# Changing a minibinder against GTP pyrophosphokinase

The starting design is a 70-residue minibinder that rests its second and fourth helices against GTP pyrophosphokinase from Gammaproteobacteria. Nothing here was measured; every structure and outcome is a computed prediction.

Target sequence: MVRVTANDRSGLLRDITTILANEKVNVLGVASRSDIKQQIATIDMTIEIYNLQVLGRVLGKLNQVPDVIDARRLHGN

Starting binder: SNPNGGNLSRAEMILVLIEAPKAIINGTASREKMERLMRALEQMMESPKLSEADKDFARDLRDRLKEMLQ

Structure prediction before any mutation:
Amino acid sequence: MVRVTANDRSGLLRDITTILANEKVNVLGVASRSDIKQQIATIDMTIEIYNLQVLGRVLGKLNQVPDVIDARRLHGN
Amino acid sequence: SNPNGGNLSRAEMILVLIEAPKAIINGTASREKMERLMRALEQMMESPKLSEADKDFARDLRDRLKEMLQ
Repeated sequence: MVRVTANDRSGLLRDITTILANEKVNVLGVASRSDIKQQIATIDMTIEIYNLQVLGRVLGKLNQVPDVIDARRLHGN
Repeated sequence: SNPNGGNLSRAEMILVLIEAPKAIINGTASREKMERLMRALEQMMESPKLSEADKDFARDLRDRLKEMLQ
């Protein structure tokens, strides 16, 4: 499972989802929470993992998105 | 969620924003899937749960899928 924590700004979802669509990943499920007062979004994505190098590249690109605070793999292995 | 009520959850919207560009890029999604994605995107274009830029993105994706289904 991958968690993205970000400042929730205009175009955030576009930027995150574009990265996932361009990579060869299959997203099996999503859970989203937003704190409107603090303008922080948390997006948890269940990704079917075929290749750990692809996962690392995806996480690297997600961490470079402006206003993303952190993108990390959650414990589940 | 209520597909007839136009109450897509934020999680469902995120999934649509992932799946619609994949369908456009690959060009391999079934007609039924592309129509379902278009219907969801049309609801998202008017959703108060999305920022203006994300609504604009949904509109662009909807327009691209519509062109593919012509």

On binder helix 2, A11, I14, L15, L17 and I18 cover a largely nonpolar patch formed by the target's helical L13, T17 and L20 and strand residues V27, V30 and I43. At one end, binder R10 pairs with target D8. At the other, binder P21 and K22 meet target A21. Binder S51, in a loop, and A53, D54 and F57, on helix 4, contact the target between S10 and R14.

Each mutant alters the current lead, the best binder so far.

## S51A and A53G

What follows from S to A at position 51 and A to G at position 53?

Computed binding holds about level, so the lead stays. Position 51 loses its hydroxyl and its hydrogen bond to target G11, while glycine keeps the backbone bond to target S10. Binder D54 gains bonds to the target's G11 and L13 backbone, perhaps compensating.

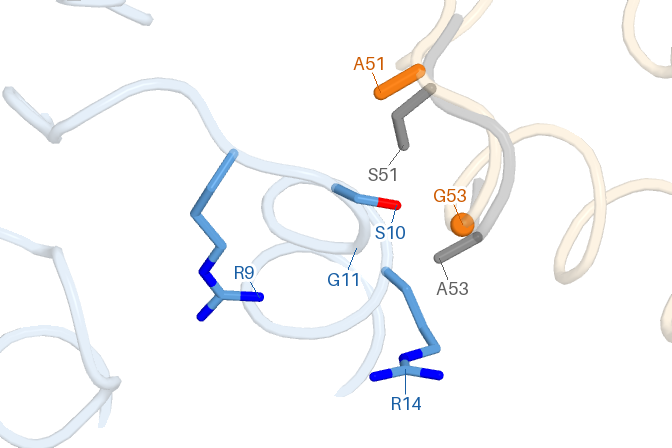
S51A and A53G (old side chains gray, new orange) beside target R9, S10, G11 and R14 (blue). The close-ups each come from a single predicted structure, whose polar contacts are dashed; the text goes by what most predictions agree on, which may be fewer bonds.

## S1D and A11G

How do S to D at position 1 and A to G at position 11 fare?

The mutant is predicted to bind worse. Position 1 lies off the interface, but position 11 gives up the methyl that rests against target V30. Glycine may also loosen helix 2, and binder S51 and D54 lose hydrogen bonds.

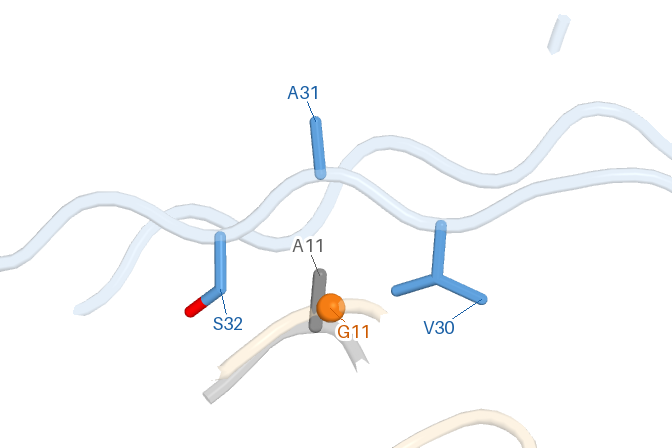
A11G beside target V30, A31 and S32.

## K22R and D54T

What about K to R at position 22 with D to T at position 54?

Computed binding drops sharply, leaving no reliable placement. The original lysine and aspartate bond to the backbone of target V25 and R14 respectively, so the pair may disturb two distant anchors.

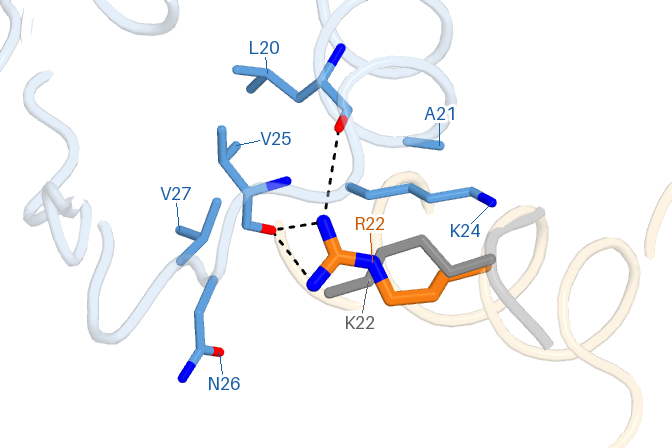
K22R near target A21, V25 and N26.

## R10Q and F57T

What do R to Q at position 10 and F to T at position 57 do?

They are predicted to be very harmful, and the binder's position becomes uncertain. Glutamine lacks the charge for a salt bridge with target D8, and threonine lacks the ring that lies against target R14. Either could matter.

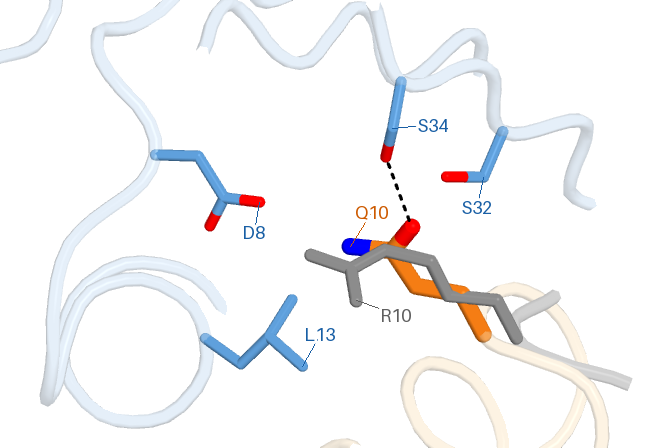
R10Q near target D8, S32 and S34.

## K22F and D54I

How does the binder take K to F at position 22 and D to I at position 54?

It is predicted to bind far worse, with no dependable docking. Neither nonpolar side chain can hydrogen-bond to the target's backbone, a plausible cause.

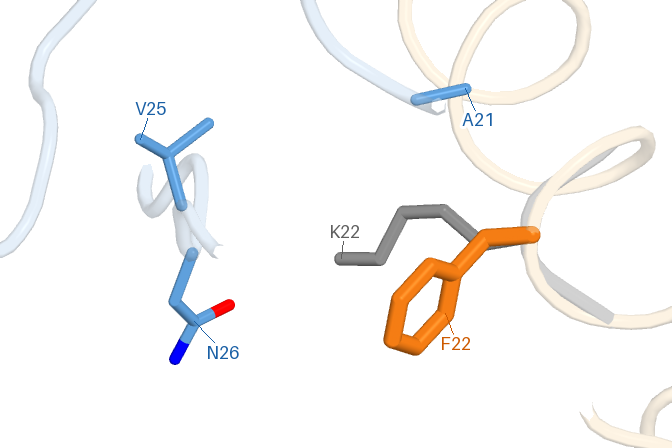
K22F, laid onto the lead's pose, near target A21, V25 and N26.

## L17N and K22I

What comes of L to N at position 17 and K to I at position 22?

Computed binding falls steeply, and the complex is unresolved. A polar amide replaces the leucine against target T17, while position 22 loses its bonding amine. Their effects cannot be separated.

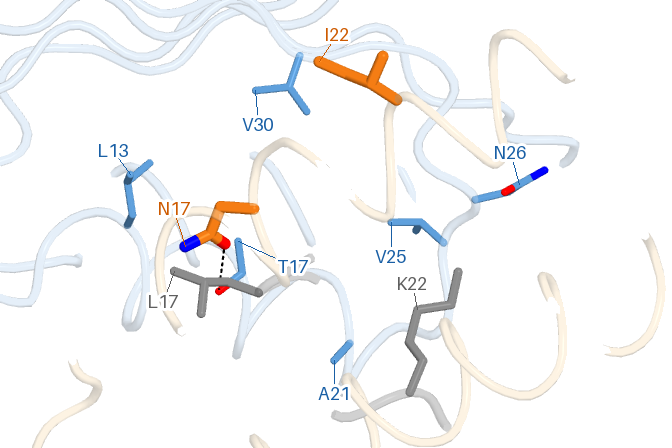
L17N and K22I near target L13, T17, A21 and V25.

## L15G and K22Y

What is the effect of L to G at position 15 and K to Y at position 22?

This is a much poorer predicted binder, without a trustworthy pose. Glycine removes the side chain covering target V27 and V30, and tyrosine probably cannot copy lysine's bond to target V25.

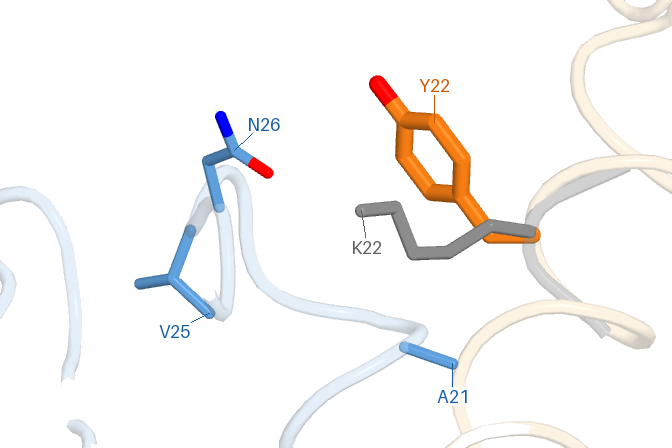
K22Y, laid onto the lead's pose, near target A21, V25 and N26.

## A11L and K22M

How do A to L at position 11 and K to M at position 22 compare with the lead?

The mutant is predicted to bind much worse and finds no clear seat. Leucine may crowd target V30, while methionine offers roughly lysine's reach without its amine.

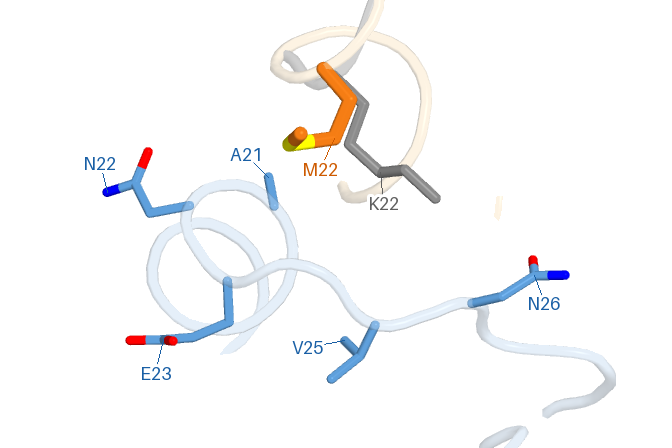
K22M, laid onto the lead's pose, near target A21, E23 and V25.

## L15K and L17I

What happens with L to K at position 15 and L to I at position 17?

Computed binding goes far down, and the new contacts cannot be trusted. Lysine would bring charge to nonpolar target V27 and V30, and isoleucine's branching may fit poorly against target T17.

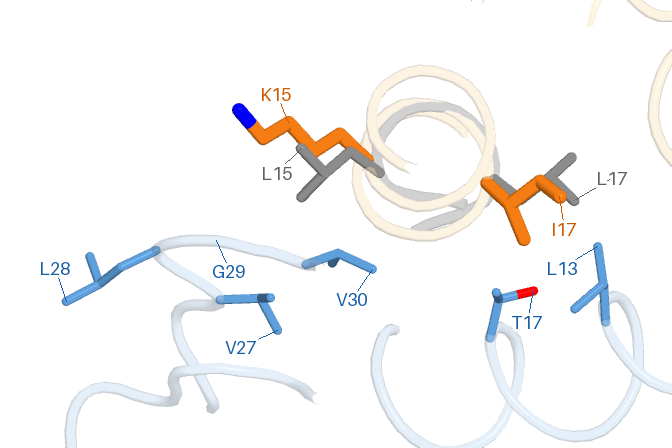
L15K and L17I, laid onto the lead's pose, near target T17, V27 and V30.

## I25A and A53G

What results from I to A at position 25 and A to G at position 53?

Computed binding goes up, and this mutant replaces the starting design as the current lead. Helix 2 sheds a glancing contact with target A21 and N22. Glycine keeps the backbone bond to target S10, and binder D54 gains one to target L13. That gain also accompanies G53 in the earlier neutral mutant, so the contacts leave the improvement unclear.

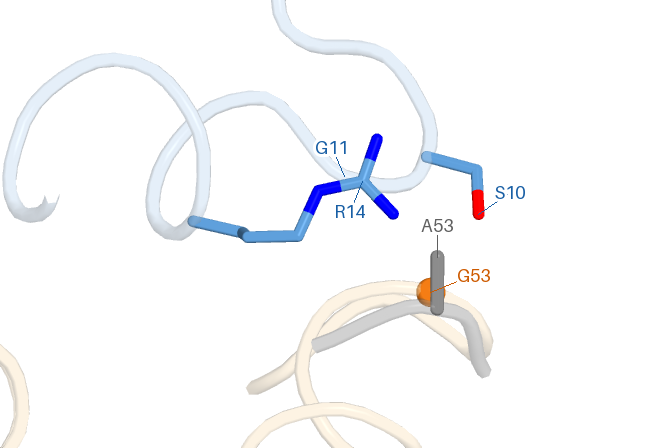
A53G beside target S10, G11 and R14.

## E19L and P21Q

What do E to L at position 19 and P to Q at position 21 bring?

The mutant is predicted to bind better, and both changes carry forward. Glutamine still touches target A21 and adds hydrogen bonds to target T17 and T18, while position 19 stays off the interface. Removing proline may also steady helix 2, where A11, L17 and K22 gain contacts with target A31, L13 and E23 respectively.

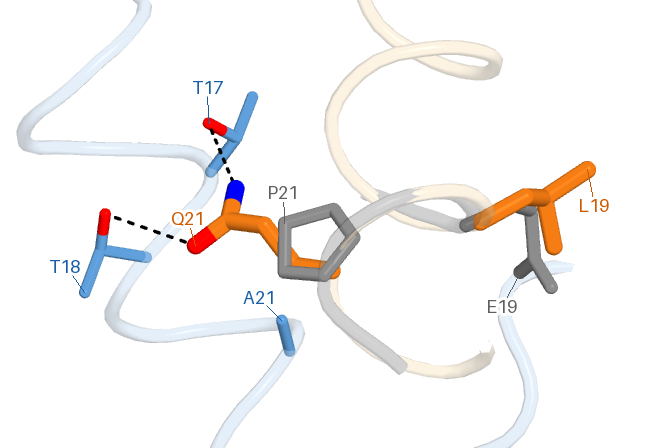
E19L and P21Q with target T17, T18 and A21.

## E12D and E52R

What about E to D at position 12 with E to R at position 52?

The pair is predicted to be helpful and joins the current lead. The contacts do not explain why: position 12, on helix 2, makes no lasting contact, and position 52, on helix 4, only grazes target S10 before and after.

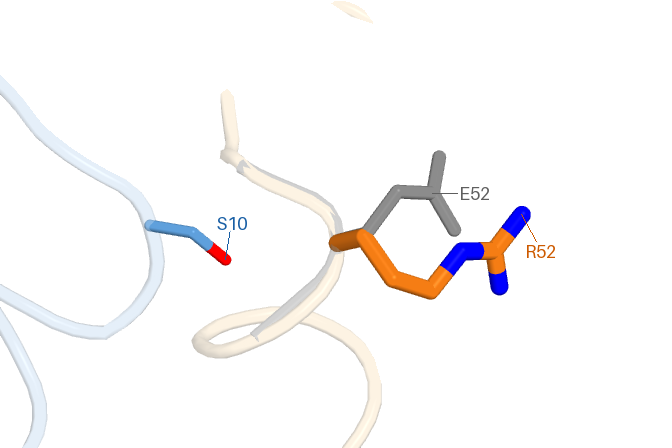
E52R beside target S10.

## G6A and L15M

How do G to A at position 6 and L to M at position 15 fare?

They are predicted to be harmless, but are not kept. Position 6, on helix 1, lies off the interface. Methionine covers target V27 and V30 as leucine does and also reaches G29, suggesting room for another flexible nonpolar side chain.

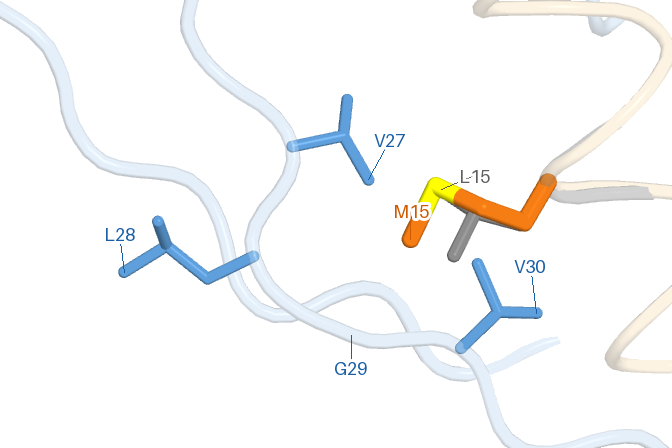
L15M beside target V27, G29 and V30.

## L17V and D54E

What follows from L to V at position 17 and D to E at position 54?

Computed binding goes down sharply. Valine preserves contact with target L13 and T17, but glutamate loses aspartate's bonds to the target's L13 and R14 backbone. Binder S51 and G53 lose their bonds too, suggesting that the extra methylene displaces this whole corner.

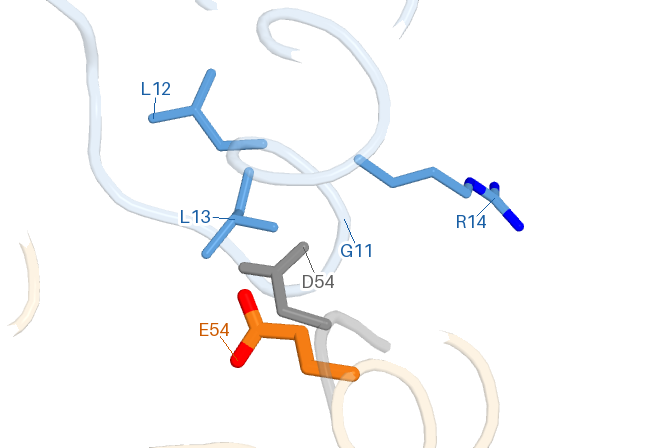
D54E beside target G11, L13 and R14.

## I14V and I18Q

What comes of I to V at position 14 and I to Q at position 18?

The result is a far poorer predicted binder. The shorter valine no longer reaches target I43, and glutamine leaves target T17 while bringing a polar group to target L20 and V27. Both plausibly weaken the hydrophobic centre.

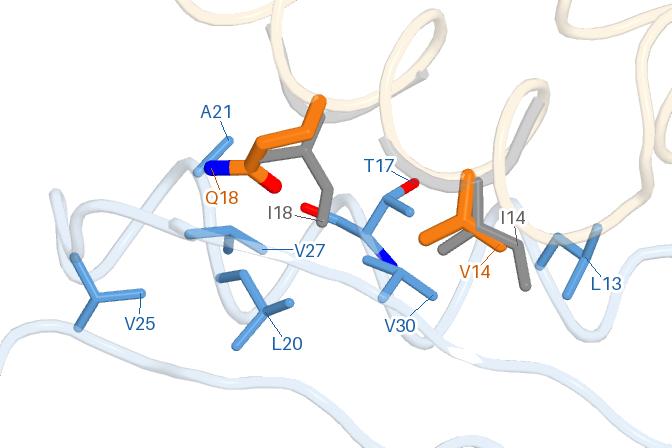
I14V and I18Q among target L13, T17, L20, V27 and V30.

## R52Y and G53K

How does the binder take R to Y at position 52 and G to K at position 53?

Computed binding is essentially unchanged, and the lead stands. Tyrosine, like arginine, merely brushes target S10. Lysine retains the backbone bond and adds contact with target S10 and G11, perhaps offset by repulsion from target R14.

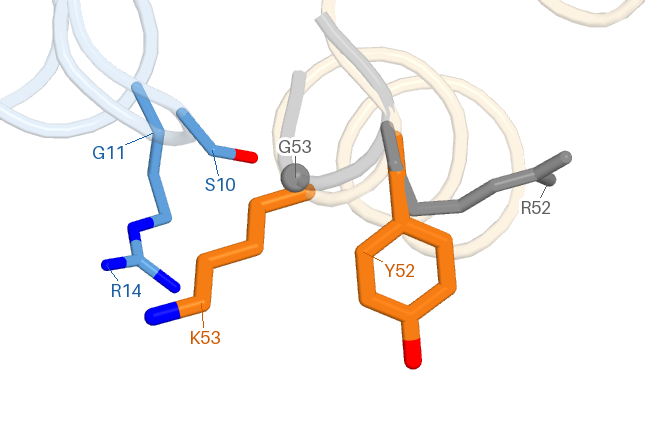
R52Y and G53K beside target S10, G11 and R14.

## I14F and K22R

What is the effect of I to F at position 14 and K to R at position 22?

The mutant is predicted to bind worse, despite added contacts. Phenylalanine also reaches target I16, T17, L20 and M45, and arginine adds bonds to the target's L20 and A21 backbone. However, binder I18 comes off target V27, so the added bulk may disturb the neighbouring fit.

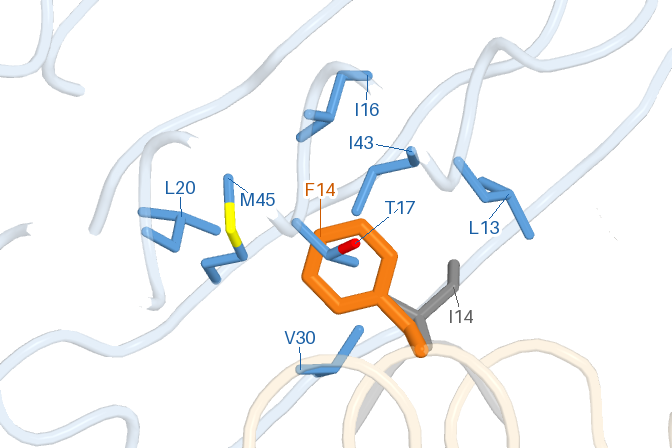
I14F among target L13, I16, L20, I43 and M45.

## Q21M and K22N

What happens with Q to M at position 21 and K to N at position 22?

The changes are predicted to be very harmful. Methionine touches target T17 and A21 but forfeits the hydrogen bonds to T17 and T18. Asparagine, though polar, seems too short to bond to the target's E23 and V25 backbone. Binder L15 and L17 also lose packing.

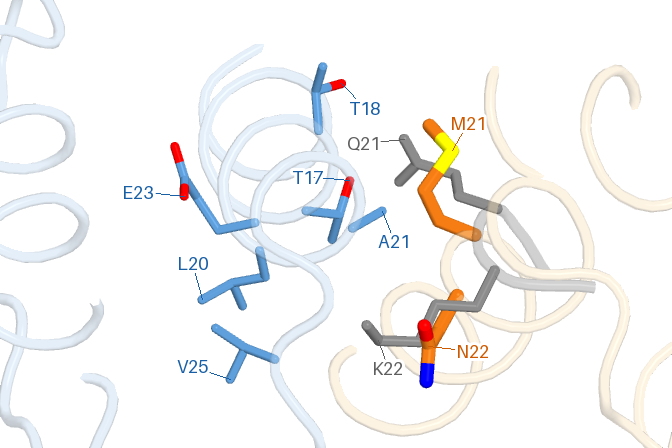
Q21M and K22N near target T17, T18, E23 and V25.

## A11F and I18F

What do A to F at position 11 and I to F at position 18 do?

Computed binding falls a long way. Binder F11 keeps target V30 but loses A31, while binder F18 trades target T17 for A21 and N26. The rings may be too bulky for these sites.

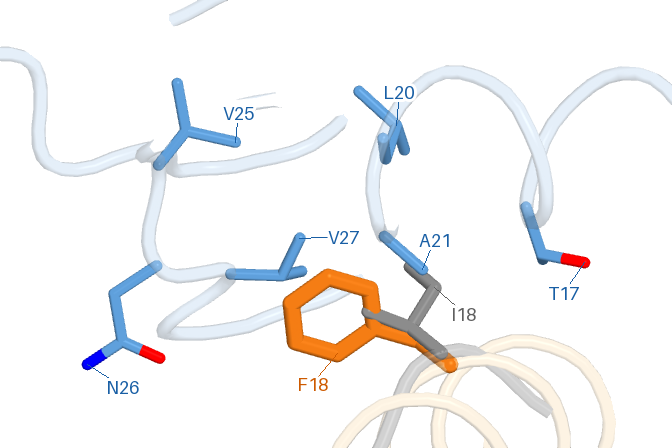
I18F among target T17, L20, A21, N26 and V27.

## What this target wants

The best design carries E to D at position 12, E to L at 19, P to Q at 21, I to A at 25, E to R at 52 and A to G at 53. It is predicted to bind far better than the start, with a confidently modelled interface.

Final binder: SNPNGGNLSRADMILVLILAQKAIANGTASREKMERLMRALEQMMESPKLSRGDKDFARDLRDRLKEMLQ

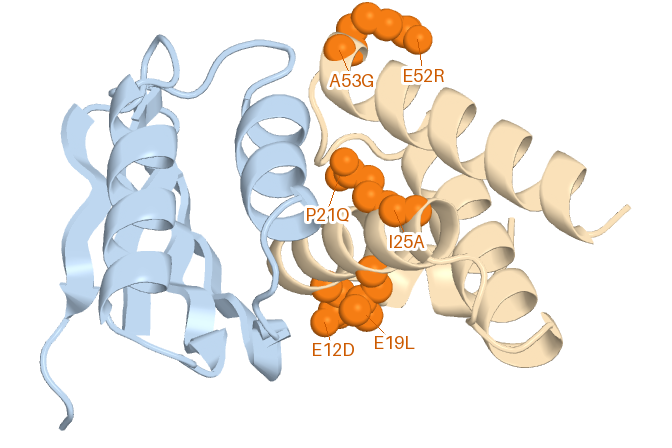
The final complex, with the target pale blue, the binder pale orange and changed side chains as orange spheres.

The predictions favor an aliphatic face on binder helix 2: small A11, isoleucines at 14 and 18, leucine or methionine at 15, and leucine at 17. Around it, they favor polar groups of suitable reach: R10 for target D8, Q21 for target T17 and T18, and long K22 and short D54 for the target's backbone. Binder F57 covers target R14, while positions 51 to 53 tolerate more variety.

Because the changes come in pairs, individual preferences remain inferences. The predictions argue against aromatic bulk, glycine or polar groups in the nonpolar face, and against altering the length or bonding groups of binder K22 and D54.